# Substitutions in a minibinder against Pseudoscardovia NAD(P)H dehydrogenase

The target was an NAD(P)H dehydrogenase from Pseudoscardovia. Its site comprised two helical stretches and the loops leading into them, and the binder was a helical miniprotein of 82 residues. All structures and binding effects described here were predicted by a model, and experiments might show otherwise.

Target sequence: MHTLVIAANPDPDSLTVAVAQAFAKGAHDNGSSTRIINLGTDGFNPAYTLADRDHYYNATPMPADVIPYQQAMEAADTIAFVTPIYWYTMTASMKGFFDRVLCRDFVYDRSTGKPLALAGKTVRFIALTGAGEDWYRTSGIGEALKRQIIDNTFAKYCGVTDATIEYVDGTGSGDANHIADCLKRMETLGAEATRA

Starting binder: GTFKEDLAEMVKEVQAAKTDEEKRKLVKKFTPRLIRKYAGKNASVPDNEIDIIVDFFNDGAIYPAQYIIRLVLRKYIDESIL

Modelled complex:
């Protein structure tokens, strides 16, 4: 078992990094090797380029800077994405990761639509939110995120049927008990994600 | 040094401790020192928050432990320092 955690906050002291570490620790304690990639400290460029577009339309080679991320994802059995939610979705760096790394002929075959490199893997999308999880559930925003990220991106196109969105809510509260409970829950989630 | 450097030293010493009670003593020793140094106050962290911090160290969850320490100390020390 190999577990990859992709975090989208360059601040090593951030809750995002603490959540990524807790998830990785849970996976490690349950017998998985682990790797954490922080997009900010890697200097990952999220901006979609003409080379990305050319690959999409004309099957030119994938841009060289996405290949190491694709190799890391191929090696993993479980992939967690850890991101703050800004303006009701993932950060620009995480979205750019999805735009550029999860490309044609990596996650699905351009001629058949068949899922490729991620098919059958486990995915956990971990959303850090200021607002409560219950608000996301009742407002319709949680359903929108699930439909976009889990149902259509991972299940439909990538062939990842074991994919969920998970919440670390109340992140600005200053409530040490609540945040500690969240971190313990992420450790448990990391362990549970490696059992499959 | 800086708060970051002092926190790193605290973490190193707590990690090296062999028992829960030794870890607890160290956390109770370091946290008022940090508050005194960076806020000029004579205050201590409540026991329930000490217990949360120690639990993360016992679990080996070092980055979570560091985050929780910063969160707890935010009640005393200006956020720009943490």
């Amino acid at each position: 078992m190999h577990t990859l955690v992709i975090a989208a906050n360059p601040d090593p002291d951030s809750l995002t990094v603490a959540v990524a570490q807790a998830f990785a620790k849970g996976a490690h304690d349950n017998g998985s090797s682990t790797r954490i990639i922080n997009l900010g400290t890697d200097g990952f460029n999220p901006a979609y380029t003409l080379a990305d577009r050319d690959h999409y339309y004309n099957a030119t080679p994938m841009p060289a800077d996405v290949i190491p991320y694709q190799q890391a994802m191929e090696a993993a059995d479980t992939i967690a994405f850890v991101t703050p939610i800004y303006w009701y979705t993932m950060t620009a760096s995480m979205k750019g990761f999805f735009d550029r790394v999860l490309c044609r002929d990596f996650v699905y075959d351009r001629s058949t639509g068949k899922p490729l490199a991620l098919a059958g893997k486990t995915v956990r999308f971990i959303a850090l939110t200021g607002a409560g999880e219950d608000w996301y559930r009742t407002s319709g925003i949680g359903e929108a995120l699930k439909r976009q990220i889990i149902d259509n991106t991972f299940a439909k196109y990538c062939g990842v049927t074991d994919a969920t969105i998970e919440y670390v809510d109340g992140t600005g509260s200053g409530d040490a008990n609540h945040i500690a409970d969240c971190l313990k829950r992420m450790e448990t989630l990391g362990a549970e994600a490696t059992r499959a | 040094g800086t708060f970051k450097e002092d926190l790193a030293e605290m973490v190193k010493e707590v990690q090296a401790a062999k028992t829960d009670e030794e870890k607890r003593k160290l956390v109770k020793k370091f946290t008022p020192r940090l508050i005194r140094k960076y806020a000029g106050k004579n205050a201590s962290v409540p026991d329930n928050e000490i217990d949360i911090i120690v639990d993360f160290f016992n679990d080996g969850a070092i980055y979570p432990a560091q985050y929780i320490i910063r969160l707890v100390l935010r009640k005393y020390i200006d956020e720009s320092i943490l």

On the target, L15, A18, A22, A176, I179, A180 and L183 offered a nonpolar surface, accompanied by the charged residues D13, K25, D29, K184 and E187. The binder met this site with helices 3 and 4 and the loop between them. Each step introduced substitutions into the template, meaning the best design up to that point.

## 1. R70->Y and L71->S

In helix 4 of the starting binder, R70 formed a salt bridge with target D13, while L71 lay against target G174, A176 and I179. The binder with R70->Y and L71->S was predicted to bind far less avidly than the template.

It could not be placed on the target with confidence. Losing a charge pair and a hydrophobic contact together was a plausible cause, although this step did not separate the two.

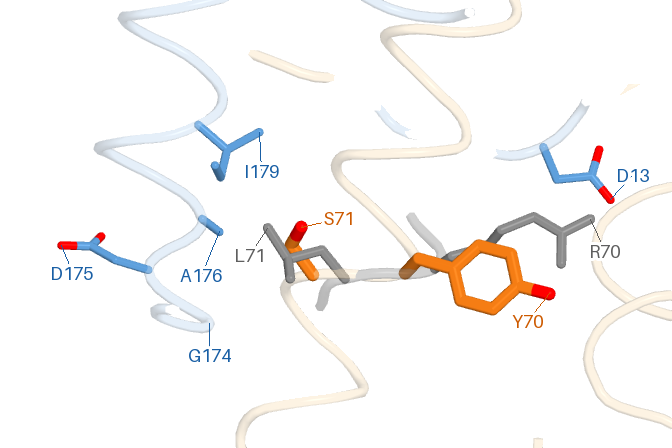
R70->Y and L71->S near target D13, G174, A176 and I179, with old side chains in gray, new ones in orange and target residues in blue. Each close-up shows one of several predicted models, with close polar atoms joined by dashes; only those that persist from model to model count as bonds in the text.

## 2. L71->A

L71->A shortened the leucine that touched target G174, A176 and I179, leaving binder R70 in place. For this variant, the computed strength of binding shrank relative to the template.

A71 reached only target A176. A methyl group was probably too short to cover the surface that leucine had buried.

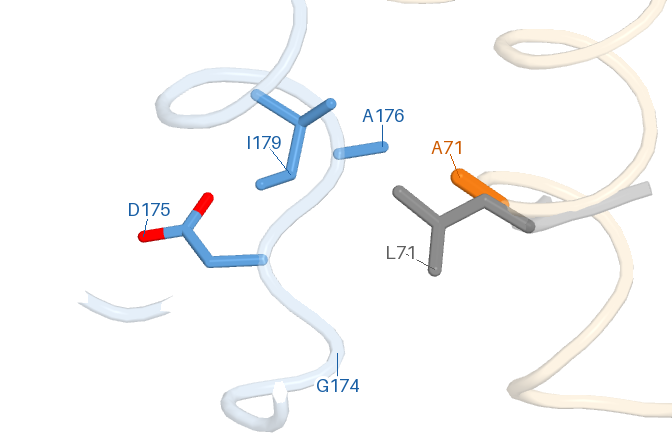
L71->A beside target G174, A176 and I179.

## 3. I68->W

Binder I68, in helix 4, rested on target I179, A180 and L183. The modelled effect of I68->W was to reduce binding sharply.

No reliable bound arrangement emerged. The isoleucine sat among closely spaced nonpolar residues, where a bulky indole probably could not fit without pushing the helices apart.

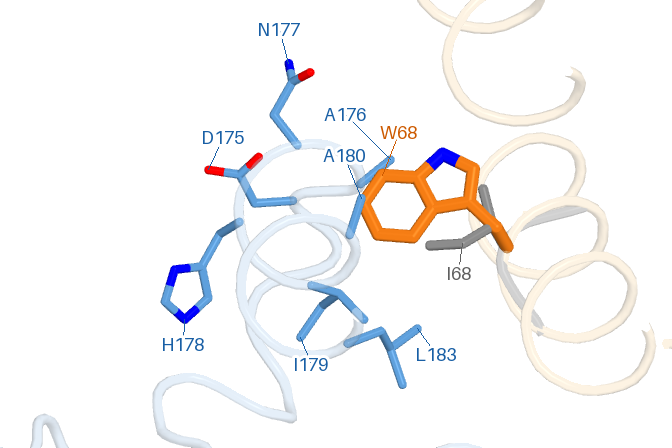
I68->W, with the variant laid onto the template's pose, near target I179, A180 and L183.

## 4. Y67->L

The ring of binder Y67, also in helix 4, contacted target S14, L15, A18 and I179. With Y67->L included, the binder was expected to underperform the template by a wide margin.

The variant's position on the target was uncertain. Tyrosine had spanned both stretches of the site, and leucine, though hydrophobic, presumably lacked the reach and flat face to do so.

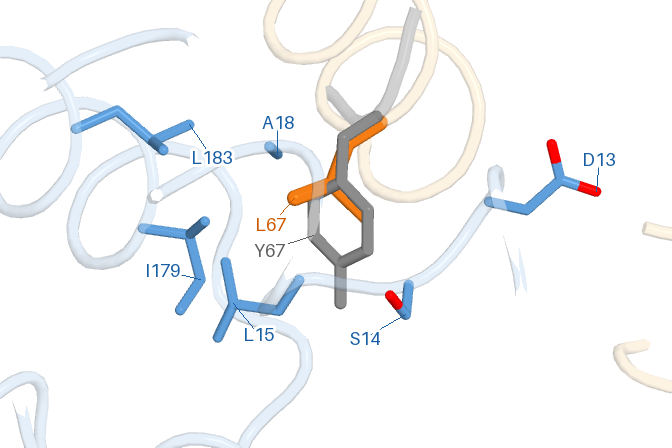
Y67->L among target S14, L15, A18 and I179.

## 5. D59->L and Y63->E

Binder D59, in helix 3, made a backbone hydrogen bond to target K25 and salt bridges with K25 and K184, but also lay near the acidic D29 and E187. Binder Y63, in helix 4, leaned on target Q21. Following D59->L and Y63->E, the predicted complex was far less stable.

It had no well-defined geometry. Leucine would have brought a nonpolar group among charges, and glutamate would have removed the ring from Q21. Either could have been responsible.

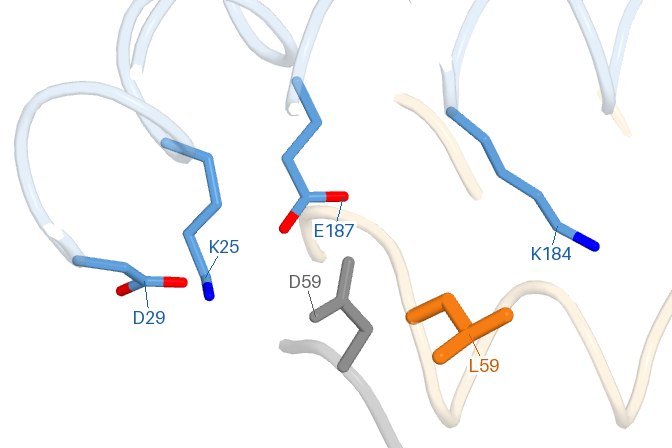
D59->L amid target K25, D29, K184 and E187.

## 6. D59->N

D59->N put a neutral amide in place of the aspartate that paired with target K25 and K184 near D29 and E187. This binder was predicted to bind more avidly than the template, and it became the new template.

N59 kept the backbone hydrogen bond to K25 and gave up both salt bridges. In this background, relief from the neighboring negative charges may have outweighed the lost attraction, while the side chain stayed polar.

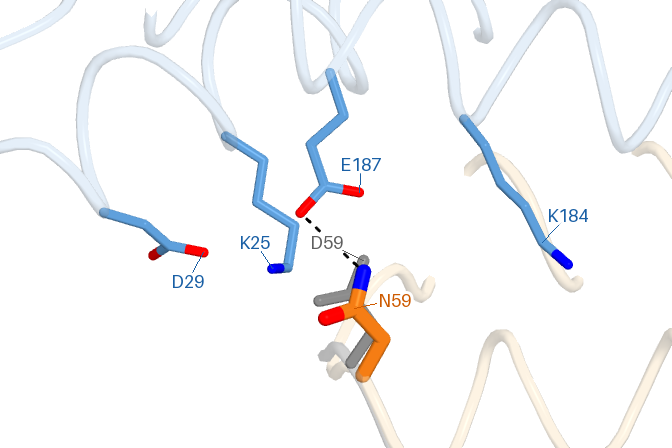
D59->N with target K25, D29, K184 and E187.

## 7. F56->Y and A61->V

Binder F56, in helix 3, covered target A180, L183 and K184, and the binder's loop residue A61 touched target K25. For the variant with F56->Y and A61->V, the modelled strength of binding fell steeply.

No dependable placement was found. Both substitutions added bulk at existing contacts, so a buried hydroxyl or a crowded valine could have disturbed the fit. Neither was tested alone.

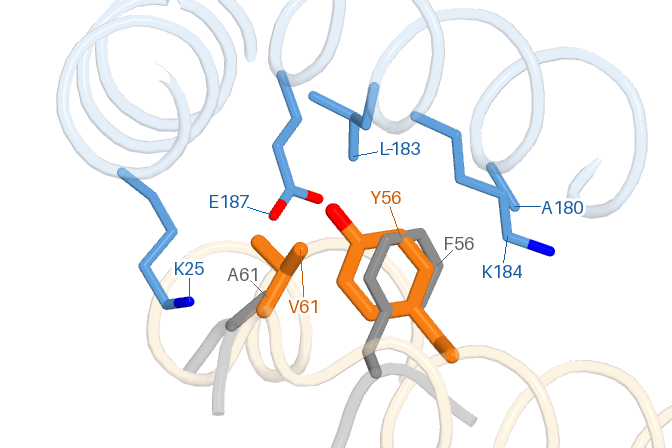
F56->Y and A61->V near target K25, A180, L183 and K184.

## 8. K75->R

Binder K75, in helix 4, had no persistent contact with the target. The computed effect of K75->R was to reduce binding.

R75 formed a hydrogen bond to the backbone of target G174. Elsewhere, binder E49 gained contact with target A176, binder P64 switched from target A22 to L183, and binder I68 lost L183. The peripheral hydrogen bond may have come at the expense of central packing.

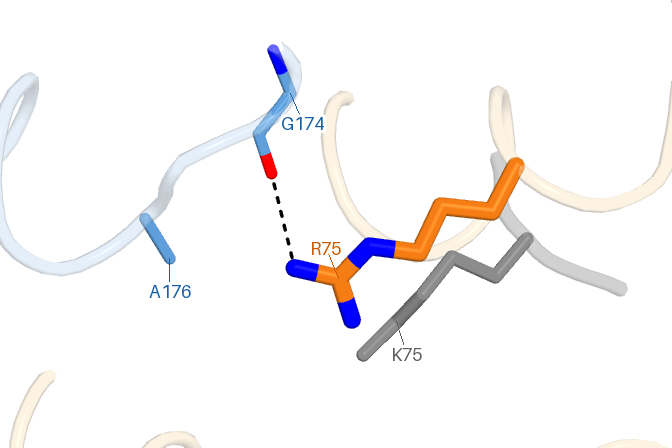
K75->R beside target G174 and A176.

## 9. P64->A

Binder P64, early in helix 4, sat against target A22. With P64->A included, the binder was expected to track the template closely, and the substitution was not carried forward.

A64 only grazed target L183. The proline ring and its contact with A22 apparently contributed little that another small residue could not supply.

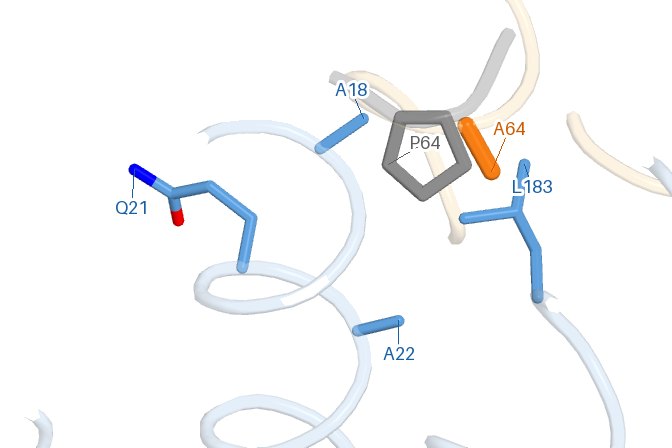
P64->A near target A18, Q21, A22 and L183.

## 10. P32->A and N59->D

Binder P32, in helix 2, made no lasting target contact, and binder N59 held the backbone hydrogen bond to target K25. Following P32->A and N59->D, the predicted complex was more stable, and this variant became the template.

D59 kept that hydrogen bond and regained the salt bridge with K25, along with its proximity to target D29 and E187. A32, like proline, did not engage the target. Because position 59 had reverted, the new template differed from the start only by P32->A, which pointed to alanine as the source of the gain. The contacts did not explain it, but replacing a proline may have steadied helix 2 and the fold behind the interface.

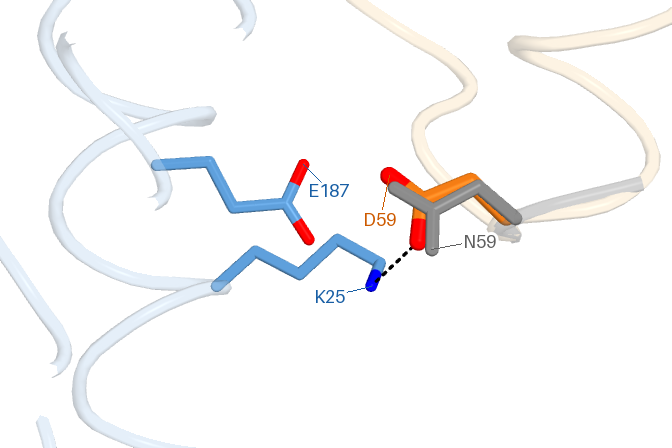
N59->D with target K25 and E187.

## 11. R70->Y

R70->Y, now on its own, replaced the arginine that lay against target D13 and formed a salt bridge with it. This binder was predicted to bind much less avidly than the template.

Y70 found no stable partner, and binder L71 lost its contacts with target G174 and A176. Binder K4 formed a salt bridge with D13, evidently without making up the loss. The arginine probably helped to position helix 4 as well as supplying charge.

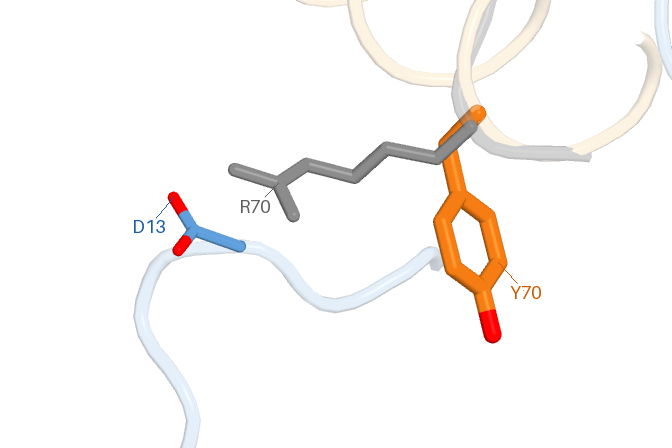
R70->Y beside target D13.

## 12. G60->Y

Binder G60, in the loop between helices 3 and 4, only brushed target K25. For the G60->Y variant, the computed strength of binding dropped greatly.

Y60 lay against target K184 and E187, and binder K4 paired with target D13. However, binder D59 lost its salt bridge with K25 and was no longer near D29 and E187. Glycine permits backbone angles that other residues disfavor, so tyrosine may have distorted the turn despite adding contacts.

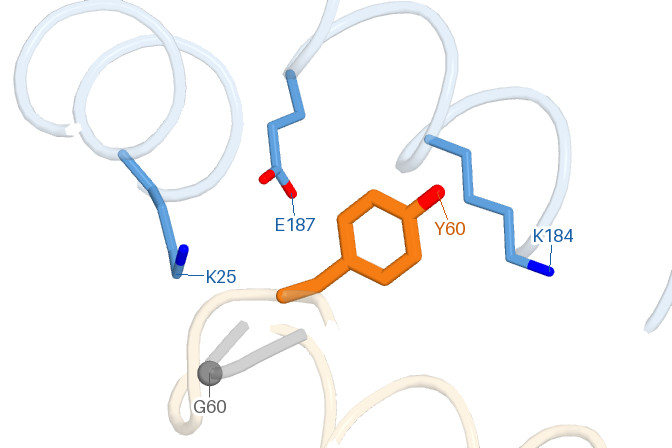
G60->Y, with the old binder laid onto the new pose, near target K25, K184 and E187.

## 13. L71->G

L71->G removed the side chain that covered target G174, A176 and I179. Its modelled effect was to weaken binding severely.

The variant had no trustworthy bound position. Glycine offered no nonpolar side chain and may also have loosened helix 4. Together with the alanine result in step 2, this suggested that the position needed hydrophobic bulk.

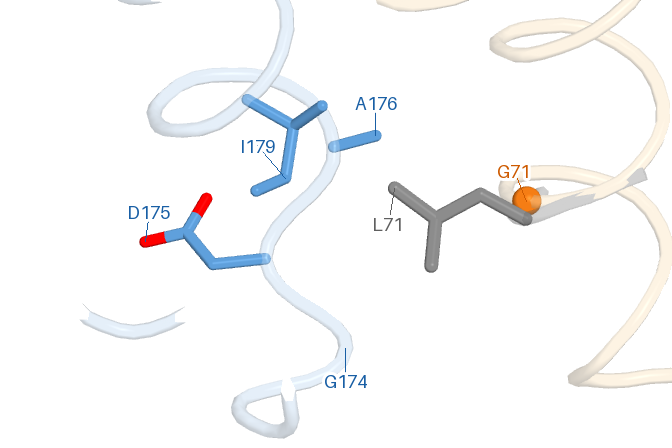
L71->G beside target G174, A176 and I179.

## 14. E49->D and Y63->F

Binder E49, in helix 3, made marginal contact with target A176, and binder Y63 rested on target Q21. With E49->D and Y63->F included, the binder was expected to underperform the template.

D49 still scarcely reached A176, whereas F63 contacted target V17 and A18 as well as Q21. Binder N48 also gained a hydrogen bond to target N177. These added contacts did not account for the decline. Aspartate's lower helix propensity and the missing tyrosine hydroxyl were both possible causes.

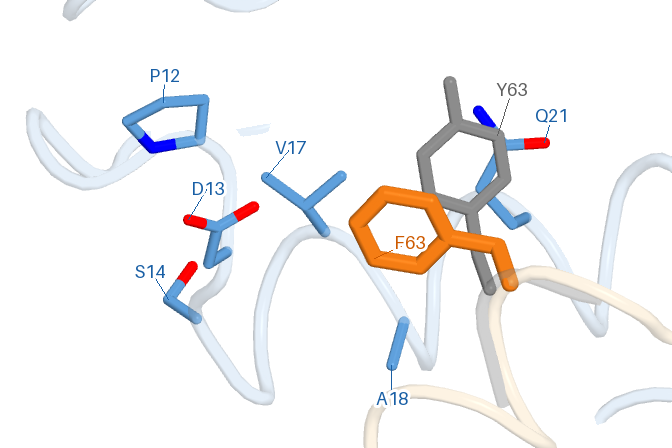
Y63->F near target V17, A18 and Q21.

## 15. Y67->F and R70->H

Binder Y67 spanned target S14, L15, A18 and I179, and binder R70 paired with target D13. Following Y67->F and R70->H, the modelled complex was much less stable.

F67 preserved the tyrosine's contacts, while H70 had no consistent partner. Histidine is shorter than arginine and mostly uncharged, so the lost salt bridge was the likelier cause, in line with step 11. A cost from removing the hydroxyl could not be excluded.

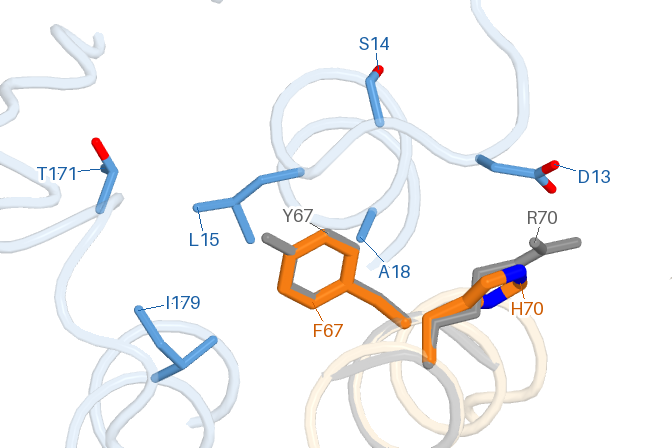
Y67->F and R70->H with target D13, S14, L15, A18 and I179.

## 16. I52->Y and D59->N

Binder I52, in helix 3, touched target N177, and binder D59 held target K25 through a salt bridge and a backbone hydrogen bond. The binder with I52->Y and D59->N was predicted to bind far less avidly than the template.

Y52 reached target N177 and A180, and N59 kept the backbone bond while adding a hydrogen bond to target E187. Binder Y63 gained a backbone hydrogen bond to target Q21, and binder P64 met target A18. The contacts gave no clear explanation. Since D59->N had helped in step 6, the bulky tyrosine was the stronger suspect, although asparagine was never tested alone in the A32 background.

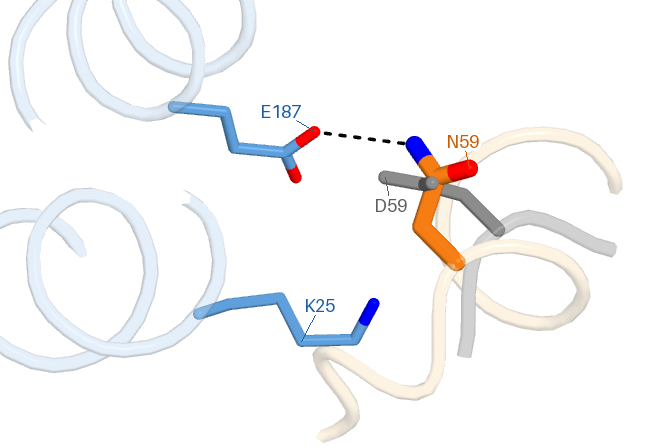
D59->N beside target K25 and E187.

## 17. Y63->H and I68->Y

Binder Y63 contacted target Q21, and binder I68 nestled against target I179, A180 and L183. For the variant with Y63->H and I68->Y, the predicted strength of binding shrank drastically.

Its placement on the target was unresolved. A large ring at position 68 may have crowded the interface, as proposed for tryptophan in step 3, but the histidine could also have contributed.

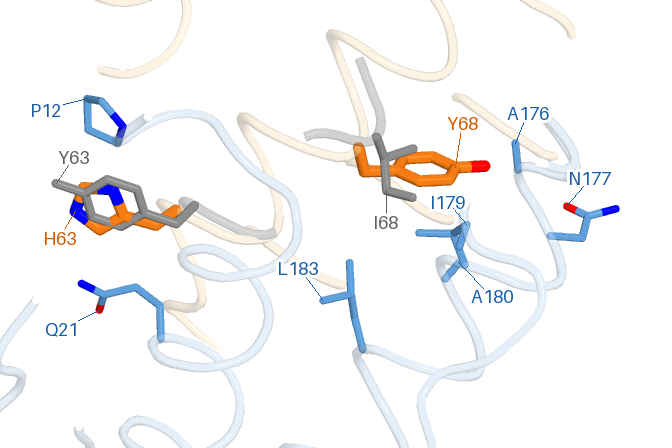
Y63->H and I68->Y near target Q21, I179, A180 and L183.

## 18. P64->A

P64->A again replaced the proline that touched target A22, this time in the template carrying A32 and D59. Its computed effect was to leave binding about as it was, and the template was retained.

A64 made only glancing contact with target L183. Binder I52 gained target A176, and binder Y63 gained target A22 and K25. Binder D55 lost its salt bridge with target K184, binder I68 lost L183, and binder D59 was no longer close to target D29. These gains and losses may have roughly cancelled.

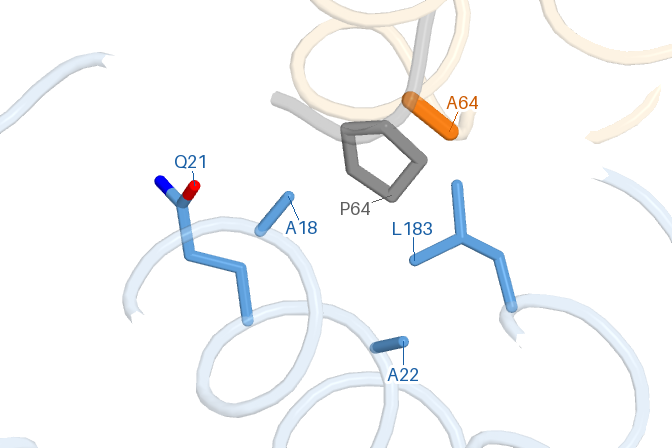
P64->A with target A18, Q21, A22 and L183.

## The best design and what the target favored

The best design came from step 10. It differed from the start only by P32->A, yet it was predicted to bind far better, with a confidently modelled interface.

Final binder: GTFKEDLAEMVKEVQAAKTDEEKRKLVKKFTARLIRKYAGKNASVPDNEIDIIVDFFNDGAIYPAQYIIRLVLRKYIDESIL

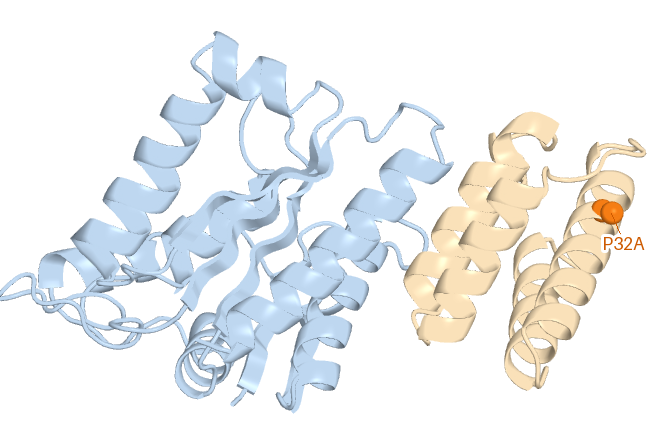
The whole final complex, with the target in pale blue, the binder in pale orange and the P32->A side chain as orange spheres.

The predictions favored an interface carried by binder helix 4. Position 67 called for an aromatic ring across target S14, L15, A18 and I179, with tyrosine the best supported choice. Position 68 suited a compact aliphatic residue against target I179, A180 and L183. Position 70 favored arginine paired with target D13, and position 71 a leucine-sized hydrophobe over target G174, A176 and I179. In helix 3, the best design kept I52 on target N177, D55 paired with target K184, and F56 on target A180, L183 and K184, although none of these was varied alone.

Near the target's mixed charges, the predictions supported a small polar residue, aspartate or asparagine, at binder position 59, followed by glycine at 60. They accepted proline or alanine at 64 and preferred alanine to proline at 32, away from the interface. They disfavored large rings at 60 and 68, leucine at 67, loss of the positive charge at 70, smaller side chains at 71, and arginine at 75.